# Side-chain chemistry of a minibinder against a DUF5625 family protein

This site asks a binder to accommodate aromatic rings and charged groups side by side. On the target, a DUF5625 family protein from an unclassified Symbiopectobacterium, a helical region mixes phenylalanines with arginines, next to a tryptophan-bearing strand and loops that carry both charges. A partner must cover the nonpolar surfaces without leaving polar groups stranded.

Target sequence: MIIATVITWLRYRKNKMILLACFWLVACTEPLHLYQPIDVTRAGQTARFDFKIHTKGDYRFALLFDTGSDFNERRRRFNIFGEQDERGVALTVSLVIVKDGHVFFDEKIKSIGTEWTQHIRYEGKEINTAVRNLNILTLPPGNYQATVSPLSDTPEFNGILSFFDVDFFNPKI

Starting minibinder, 66 residues: ERIYEVLSVEVGKDDDGELKADVLFRDEETDKKQYFFFPPEDEDFDVDDFLEEVLGPARKKYRYRR

Predicted starting complex, target first:
Amino acid sequence: MIIATVITWLRYRKNKMILLACFWLVACTEPLHLYQPIDVTRAGQTARFDFKIHTKGDYRFALLFDTGSDFNERRRRFNIFGEQDERGVALTVSLVIVKDGHVFFDEKIKSIGTEWTQHIRYEGKEINTAVRNLNILTLPPGNYQATVSPLSDTPEFNGILSFFDVDFFNPKI
Amino acid sequence: ERIYEVLSVEVGKDDDGELKADVLFRDEETDKKQYFFFPPEDEDFDVDDFLEEVLGPARKKYRYRR
């Protein structure tokens, strides 16, 4: 009777420690979300991420464009981005993804329109961005290098803070 | 029919002095935020009627068809 109680108590402690460790791992390994500025206005400009994927899943590669805070400027910018109807100014970009030293993805993508608005924090400011998804890819674990580059000049985007973004994709977020 | 939660409404004048409304919605199905610009191109717009619909005391949700 006493031995069974001690064994149950030790299993209970073990299970709690395992649950706590799993909780810590989830909290310490936040879902991937990286973004950095890119100049989309000139062909040959680049932005690159070097990152590690620990969990196989769907990952979204996107461009983000600062919507601005002024009423008329925001409307001007959305004419450039395109609303949900894809009438905006196209950006043709190269997206190259290398996994563990081998090309995993290499495509030219015509990007136009706006998928949704995404809030980000940049340089101590919170900004709303218009999102253009480039691709959503299932990525196995490994070491990755993702590079985006405009293939043509697009001066309509002059003065618009733009980002290359990669994140773990949950279709509900 | 899509149901949206209204997050913000901003009314302003365009360069021609016409009243417009910018609305930030949350799509209840996808949880994504979207800007909608009123009125749509080439449509008549009564901004006062629109604001009553969107900001009325009992309304915090907006129904939109696409």

All structures here are predictions, and every outcome is computed from the modelled interface rather than measured. Each step edits the best design so far, the incumbent, and is compared with it. Residues numbered 66 or below belong to the binder, and all higher numbers to the target.

At the start, binder E10 in strand 1 and K20 and D22 in strand 2 face the target's helical F71, R74 and R75. Strand 3 runs past target W116 and T117, then presents Y35 and F37 to F78.

## Strand 3 beside W116 and Q84

Step 1 makes Q34F and F36R in strand 3, a pair predicted to be advantageous. Q34 rests against target W116, whereas F34 only grazes Q84, W116 and T117. F36 has no lasting contact, but R36 lies against Q84 and hydrogen-bonds to it. Binder K33 gains a backbone hydrogen bond to T117, while L24 loses T117 and K32 loses I173. A long hydrogen-bond donor plausibly suits this polar loop, though neither edit is isolated. Both enter the incumbent.

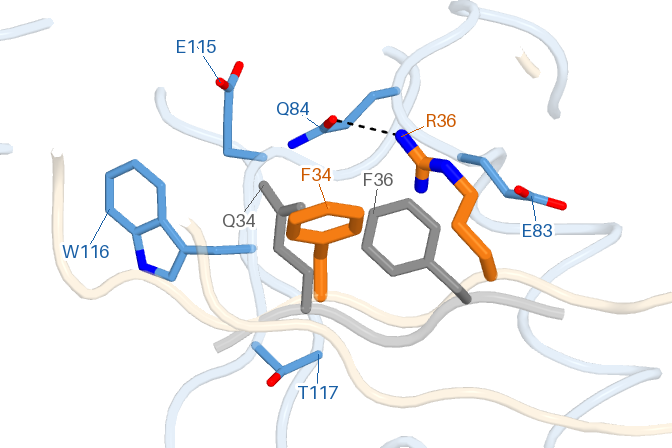
Q34F and F36R near target E83, Q84, E115, W116 and T117, with old side chains gray, new ones orange and target residues blue. Only one of the repeated predictions is pictured each time, with dashes for its possible hydrogen bonds; the description keeps to bonds found in a majority of the models.

## The face toward F71

Step 2 combines E10R, K20F and D31N and is predicted to be severely damaging. The variant has no reliable placement on the target. In the incumbent, E10 touches F71 and forms a salt bridge with R74, K20 lies against F71 and R75, and D31 in strand 3 has no stable partner. Reversing a charge beside R74 could cause repulsion, but the other edits may contribute.

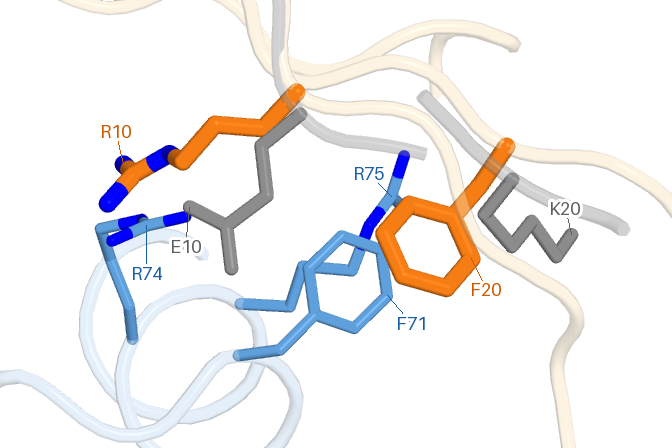
E10R and K20F, overlaid on the earlier pose, near target F71, R74 and R75.

In step 3, G12F, K13W and Y64F are predicted to be strongly damaging, and the binder cannot be positioned with confidence. G12 and K13 in strand 1 previously only skim F71, with K13 also near N72; loop residue Y64 makes no regular contact. The two large rings may crowd the helix or disturb the strand.

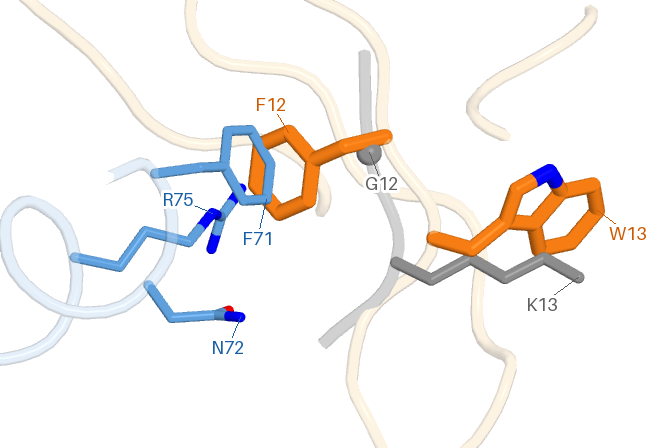
G12F and K13W, overlaid on the earlier pose, near target F71, N72 and R75.

## Strands 2 and 3 across the site

Step 4 introduces G12Q, K32R, K33T and F38Y, together predicted to be advantageous. Q12 packs against F71, which glycine hardly reaches, and R32 keeps the contact that lysine has with W116. T33 retains the backbone pairing with T117 and adds hydrogen bonds through its hydroxyl. Y38 makes a backbone hydrogen bond to R75, which F38 only brushes, and binder D31 gains a salt bridge with K172. Threonine's short polar side chain and preference for strands seem well suited to this pairing. All four edits are carried forward.

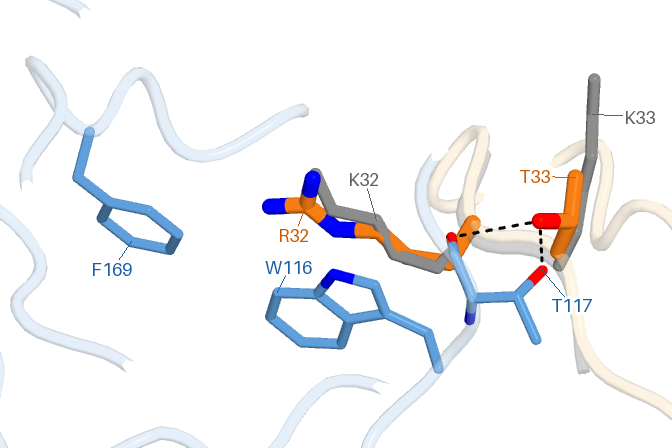
K33T and K32R near target W116, T117 and F169.

D15E, K20L and D22E, in step 5, are predicted to be tolerated, with no clear net change. Loop position 15 stays uninvolved. L20 keeps contact with F71 and R75 while removing a positive charge near R75. E22 retains the salt bridge to R74 but gives up the one to R75. Hydrogen bonds appear from Y35 to N128 and from the F37 backbone to E83, as others vanish from A21 to R75 and from T33 to the T117 backbone. These exchanges may cancel, and the incumbent stands.

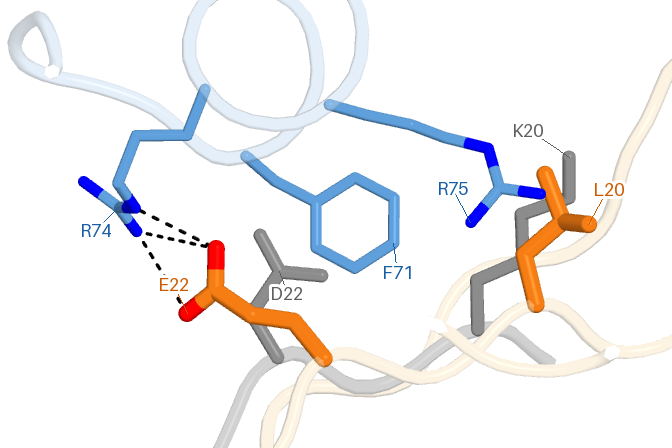
D22E and K20L near target F71, R74 and R75.

Step 6 restores both lysines with R32K and T33K, which is predicted to be damaging. K32 still meets W116, but K33 keeps only the backbone-to-backbone bond with T117, and D31 loses K172. This reversal supports R32 and T33 as a pair, and the lost bonds suggest that threonine matters. Both stay in the incumbent.

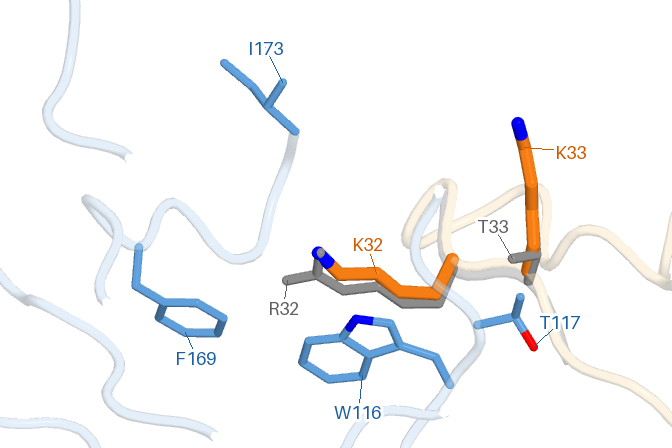
T33K and R32K near target W116, T117, F169 and I173.

For step 7, E10I, D31Y and R32E are predicted to be highly damaging. No dependable binding arrangement emerges. The edits remove the acids that pair with target R74 and K172, and put a carboxylate where arginine lies against W116. Any of these could disrupt the interface.

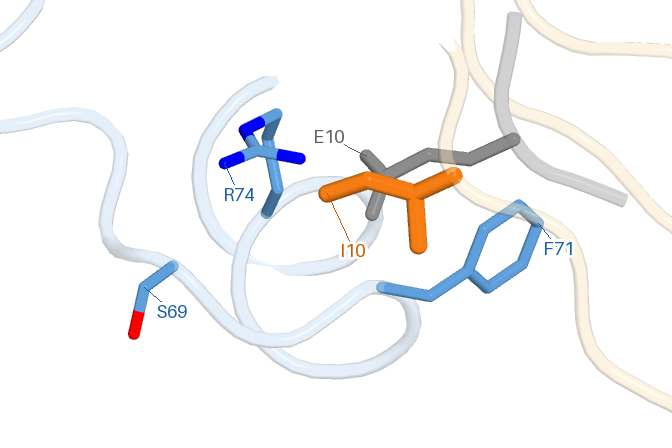
E10I near target S69, F71 and R74.

## Position 34 and the surrounding strands

Step 8 pairs A21E in strand 2 with F34L and is predicted to be severely damaging, leaving the binder's placement uncertain. In the incumbent, A21 bonds to R75 through its backbone and F34 has only marginal contact with T117. Those contacts do not explain so large a loss; an effect on the binder's own fold is possible.

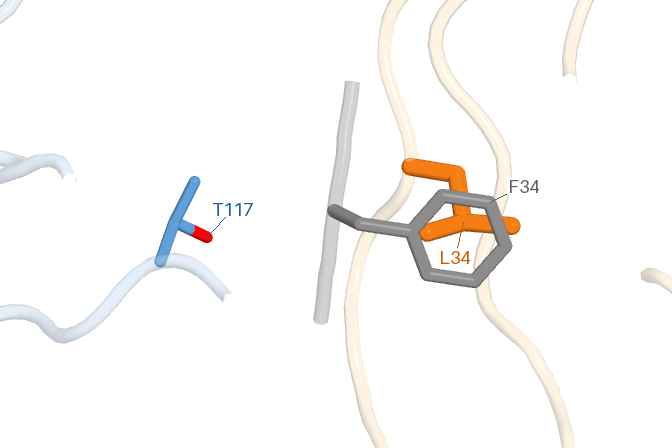
F34L, overlaid on the earlier pose, near target T117.

The edits of step 9, Q12K, L24N, T33H and F34T, are predicted to be strongly damaging. Again no reliable complex forms. The set replaces Q12 against F71, removes the T33 hydroxyl that bonds to T117, and makes two lightly contacting hydrophobic residues polar. Both the pairing with T117 and the binder's sheet could suffer.

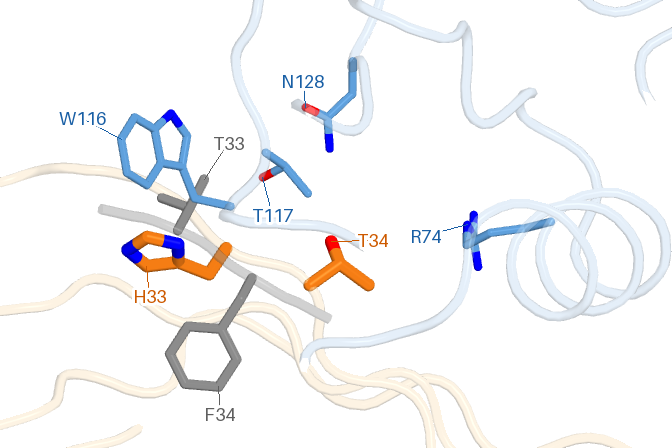
T33H and F34T, overlaid on the earlier pose, near target R74, W116, T117 and N128.

Step 10 brings together D22E, F34L and Y35F, predicted to be highly damaging. E22 bridges only to R74, and L34 remains peripheral. F35 keeps F78 and T117 but loses the packing and hydrogen bond that tyrosine makes with R74. The A21 and Y38 backbones also release R75. Because D22E is tolerated within step 5, the likelier cause is the missing tyrosine hydroxyl, the missing ring at 34, or both.

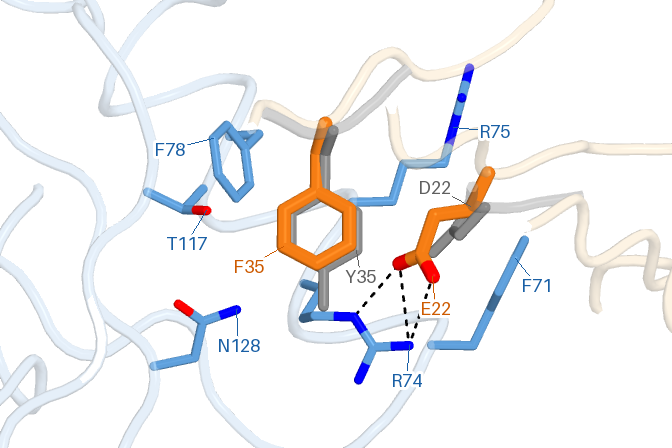
Y35F and D22E near target F71, R74, R75, F78, T117 and N128.

With T33K and F34Q, step 11 is predicted to be severely damaging. The binder shifts on the target. K33 keeps backbone pairing and touches T117 but lacks threonine's additional bonds, while Q34 only skims Q84, E115, W116 and T117. The loss exceeds that of step 6, which also contains T33K, suggesting that F34 matters more than its sparse contacts imply.

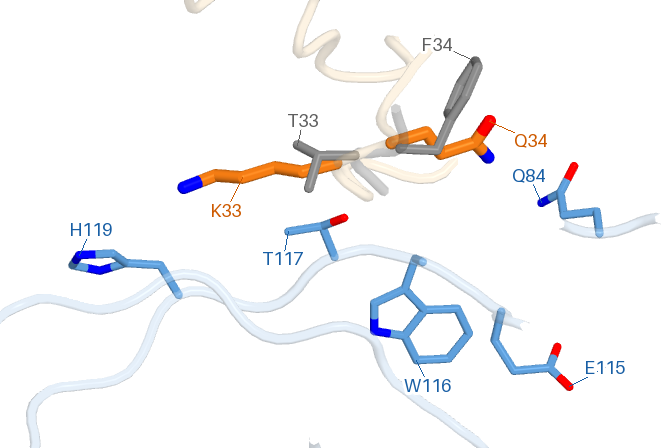
T33K and F34Q near target Q84, E115, W116, T117 and H119.

## Around R74 and R75

Step 12 alters strand 2 with K20Q, A21G and D22N and is predicted to be tolerated, performing much like the incumbent, which is retained. Q20 still lies against F71 and R75, and G21 preserves the backbone bond to R75. N22 replaces the salt bridges with hydrogen bonds to R75 and the F71 backbone. Binder Q12 gains a hydrogen bond to N72, and D42 a salt bridge with R87. Neutral polar groups can apparently serve here, perhaps helped by these new contacts.

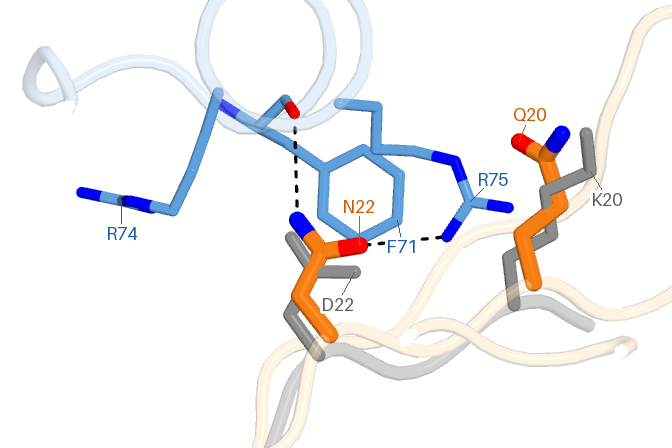
D22N and K20Q near target F71, R74 and R75.

In step 13, the strand 3 edits R32L, F34H and F37Q are predicted to be strongly damaging, with no trustworthy placement of the binder. F37 previously nests among R74, R75, F78 and E83, where glutamine would offer less nonpolar surface. The simultaneous loss of R32 against W116, and of F34, prevents assigning a single cause.

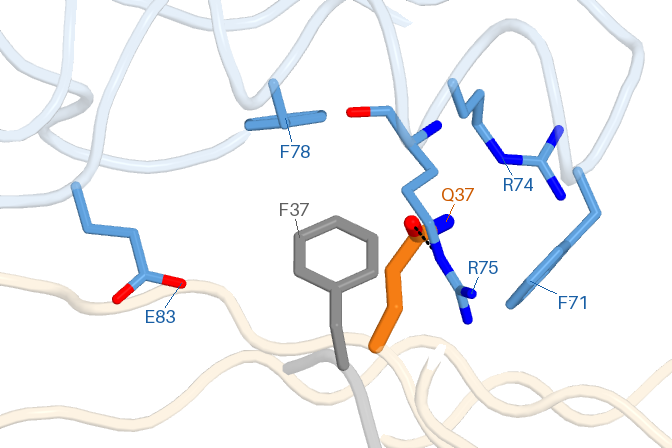
F37Q near target F71, R74, R75, F78 and E83.

Step 14 applies E10T, D22E and D31G, a combination predicted to be advantageous. T10 keeps F71 but forfeits the salt bridge to R74, which E22 still engages while releasing R75. G31 gives up K172 and just reaches I173. Beside it, binder T30 pairs its backbone with I173 and R32 packs against that residue. Y35 gains a hydrogen bond to N128, while A21 loses its bond to R75 and T33 one to the T117 backbone. Glycine may let this segment settle against the target's C terminus, although it is not tested alone. All three edits join the incumbent.

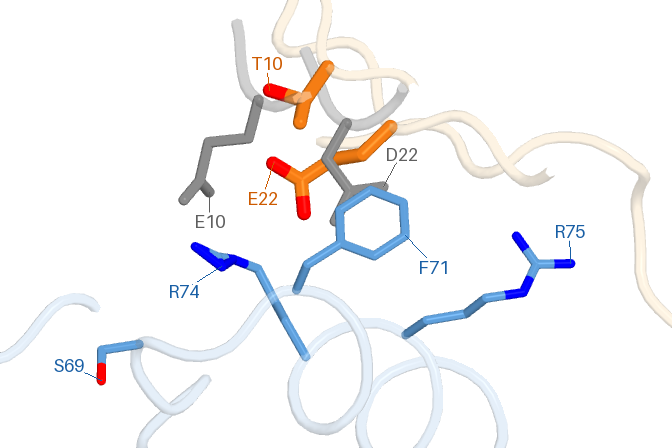
D22E and E10T near target S69, F71, R74 and R75.

T10E, K20L and R63H make up step 15 and are predicted to be tolerated, without displacing the incumbent. E10 regains the R74 salt bridge, and L20 touches F71 and R75 without lysine's unfavorable charge. Loop position 63 has no persistent contact either way. Backbone bonds from Y38 and P39 to R75 disappear, possibly offsetting the improved charge match.

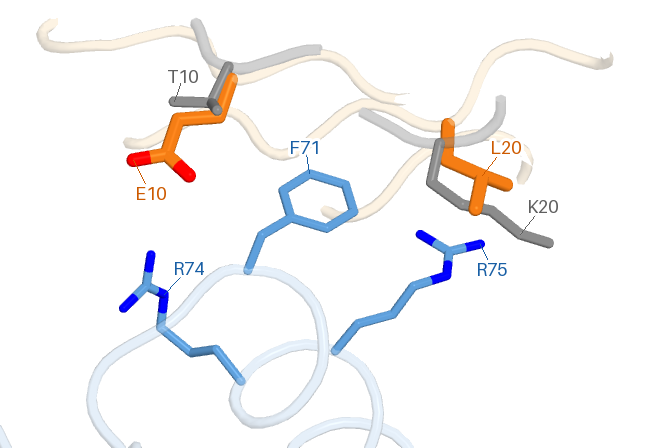
K20L and T10E near target F71, R74 and R75.

Step 16 tests only T10E and K20L, which are predicted to be tolerated and leave the incumbent in place. E10 again bridges to R74, L20 contacts just F71, and P39 loses its bond to R75. R63H therefore seems unimportant, and threonine at 10 is probably not the main source of the gain in step 14.

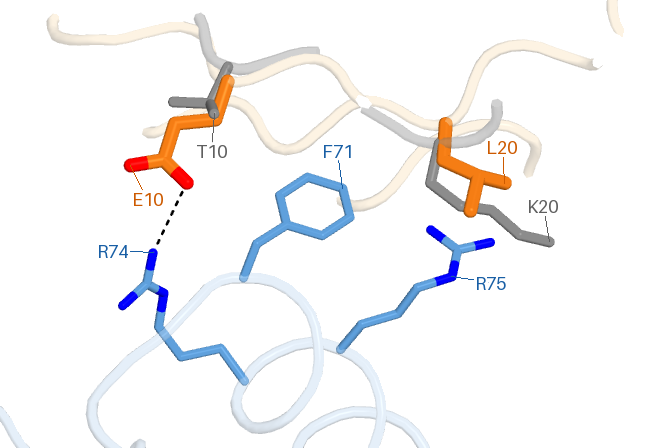
K20L and T10E, made without R63H, near target F71, R74 and R75.

## The resulting complex

The best design comes from step 14 and carries E10T, G12Q, D22E, D31G, K32R, K33T, Q34F, F36R and F38Y. Its interface is modelled with confidence and is predicted to be far better than that of the starting design.

Final sequence: ERIYEVLSVTVQKDDDGELKAEVLFRDEETGRTFYRFYPPEDEDFDVDDFLEEVLGPARKKYRYRR

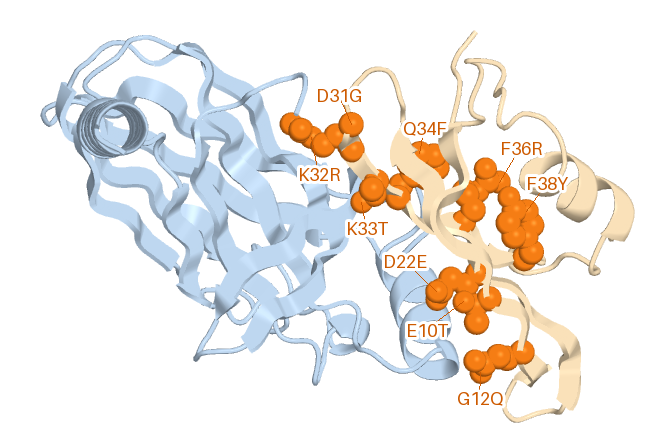
The whole final complex, with the target pale blue, the binder pale orange and side chains that differ from the start as orange spheres.

## What this target wants from a binder

The predictions favor an interface carried by strand 3. Arginine at 32 lies against target W116 and I173, and threonine at 33 bonds to T117 through both backbone and hydroxyl. Tyrosine at 35 and phenylalanine at 37 cover F78 and the neighboring arginines, with the tyrosine also bonding to N128. Arginine at 36 pairs with E83 in the final model. Phenylalanine is favored at 34 despite its modest contact: every set that replaces it does much worse, although each includes other edits. Glycine at 31 accompanies backbone pairing between T30 and I173.

The face toward F71 appears more permissive. It accepts threonine or glutamate at 10, glutamine at 12, lysine, leucine or glutamine at 20, and aspartate, glutamate or asparagine at 22. Adding a salt bridge there does not assure a predicted gain.

With the caution that these edits come in groups, the predictions argue against arginine or isoleucine at 10, bulky aromatics at 12 and 13, replacing the R32 and T33 pair, and losing the rings at 34 and 37 or the hydroxyl at 35.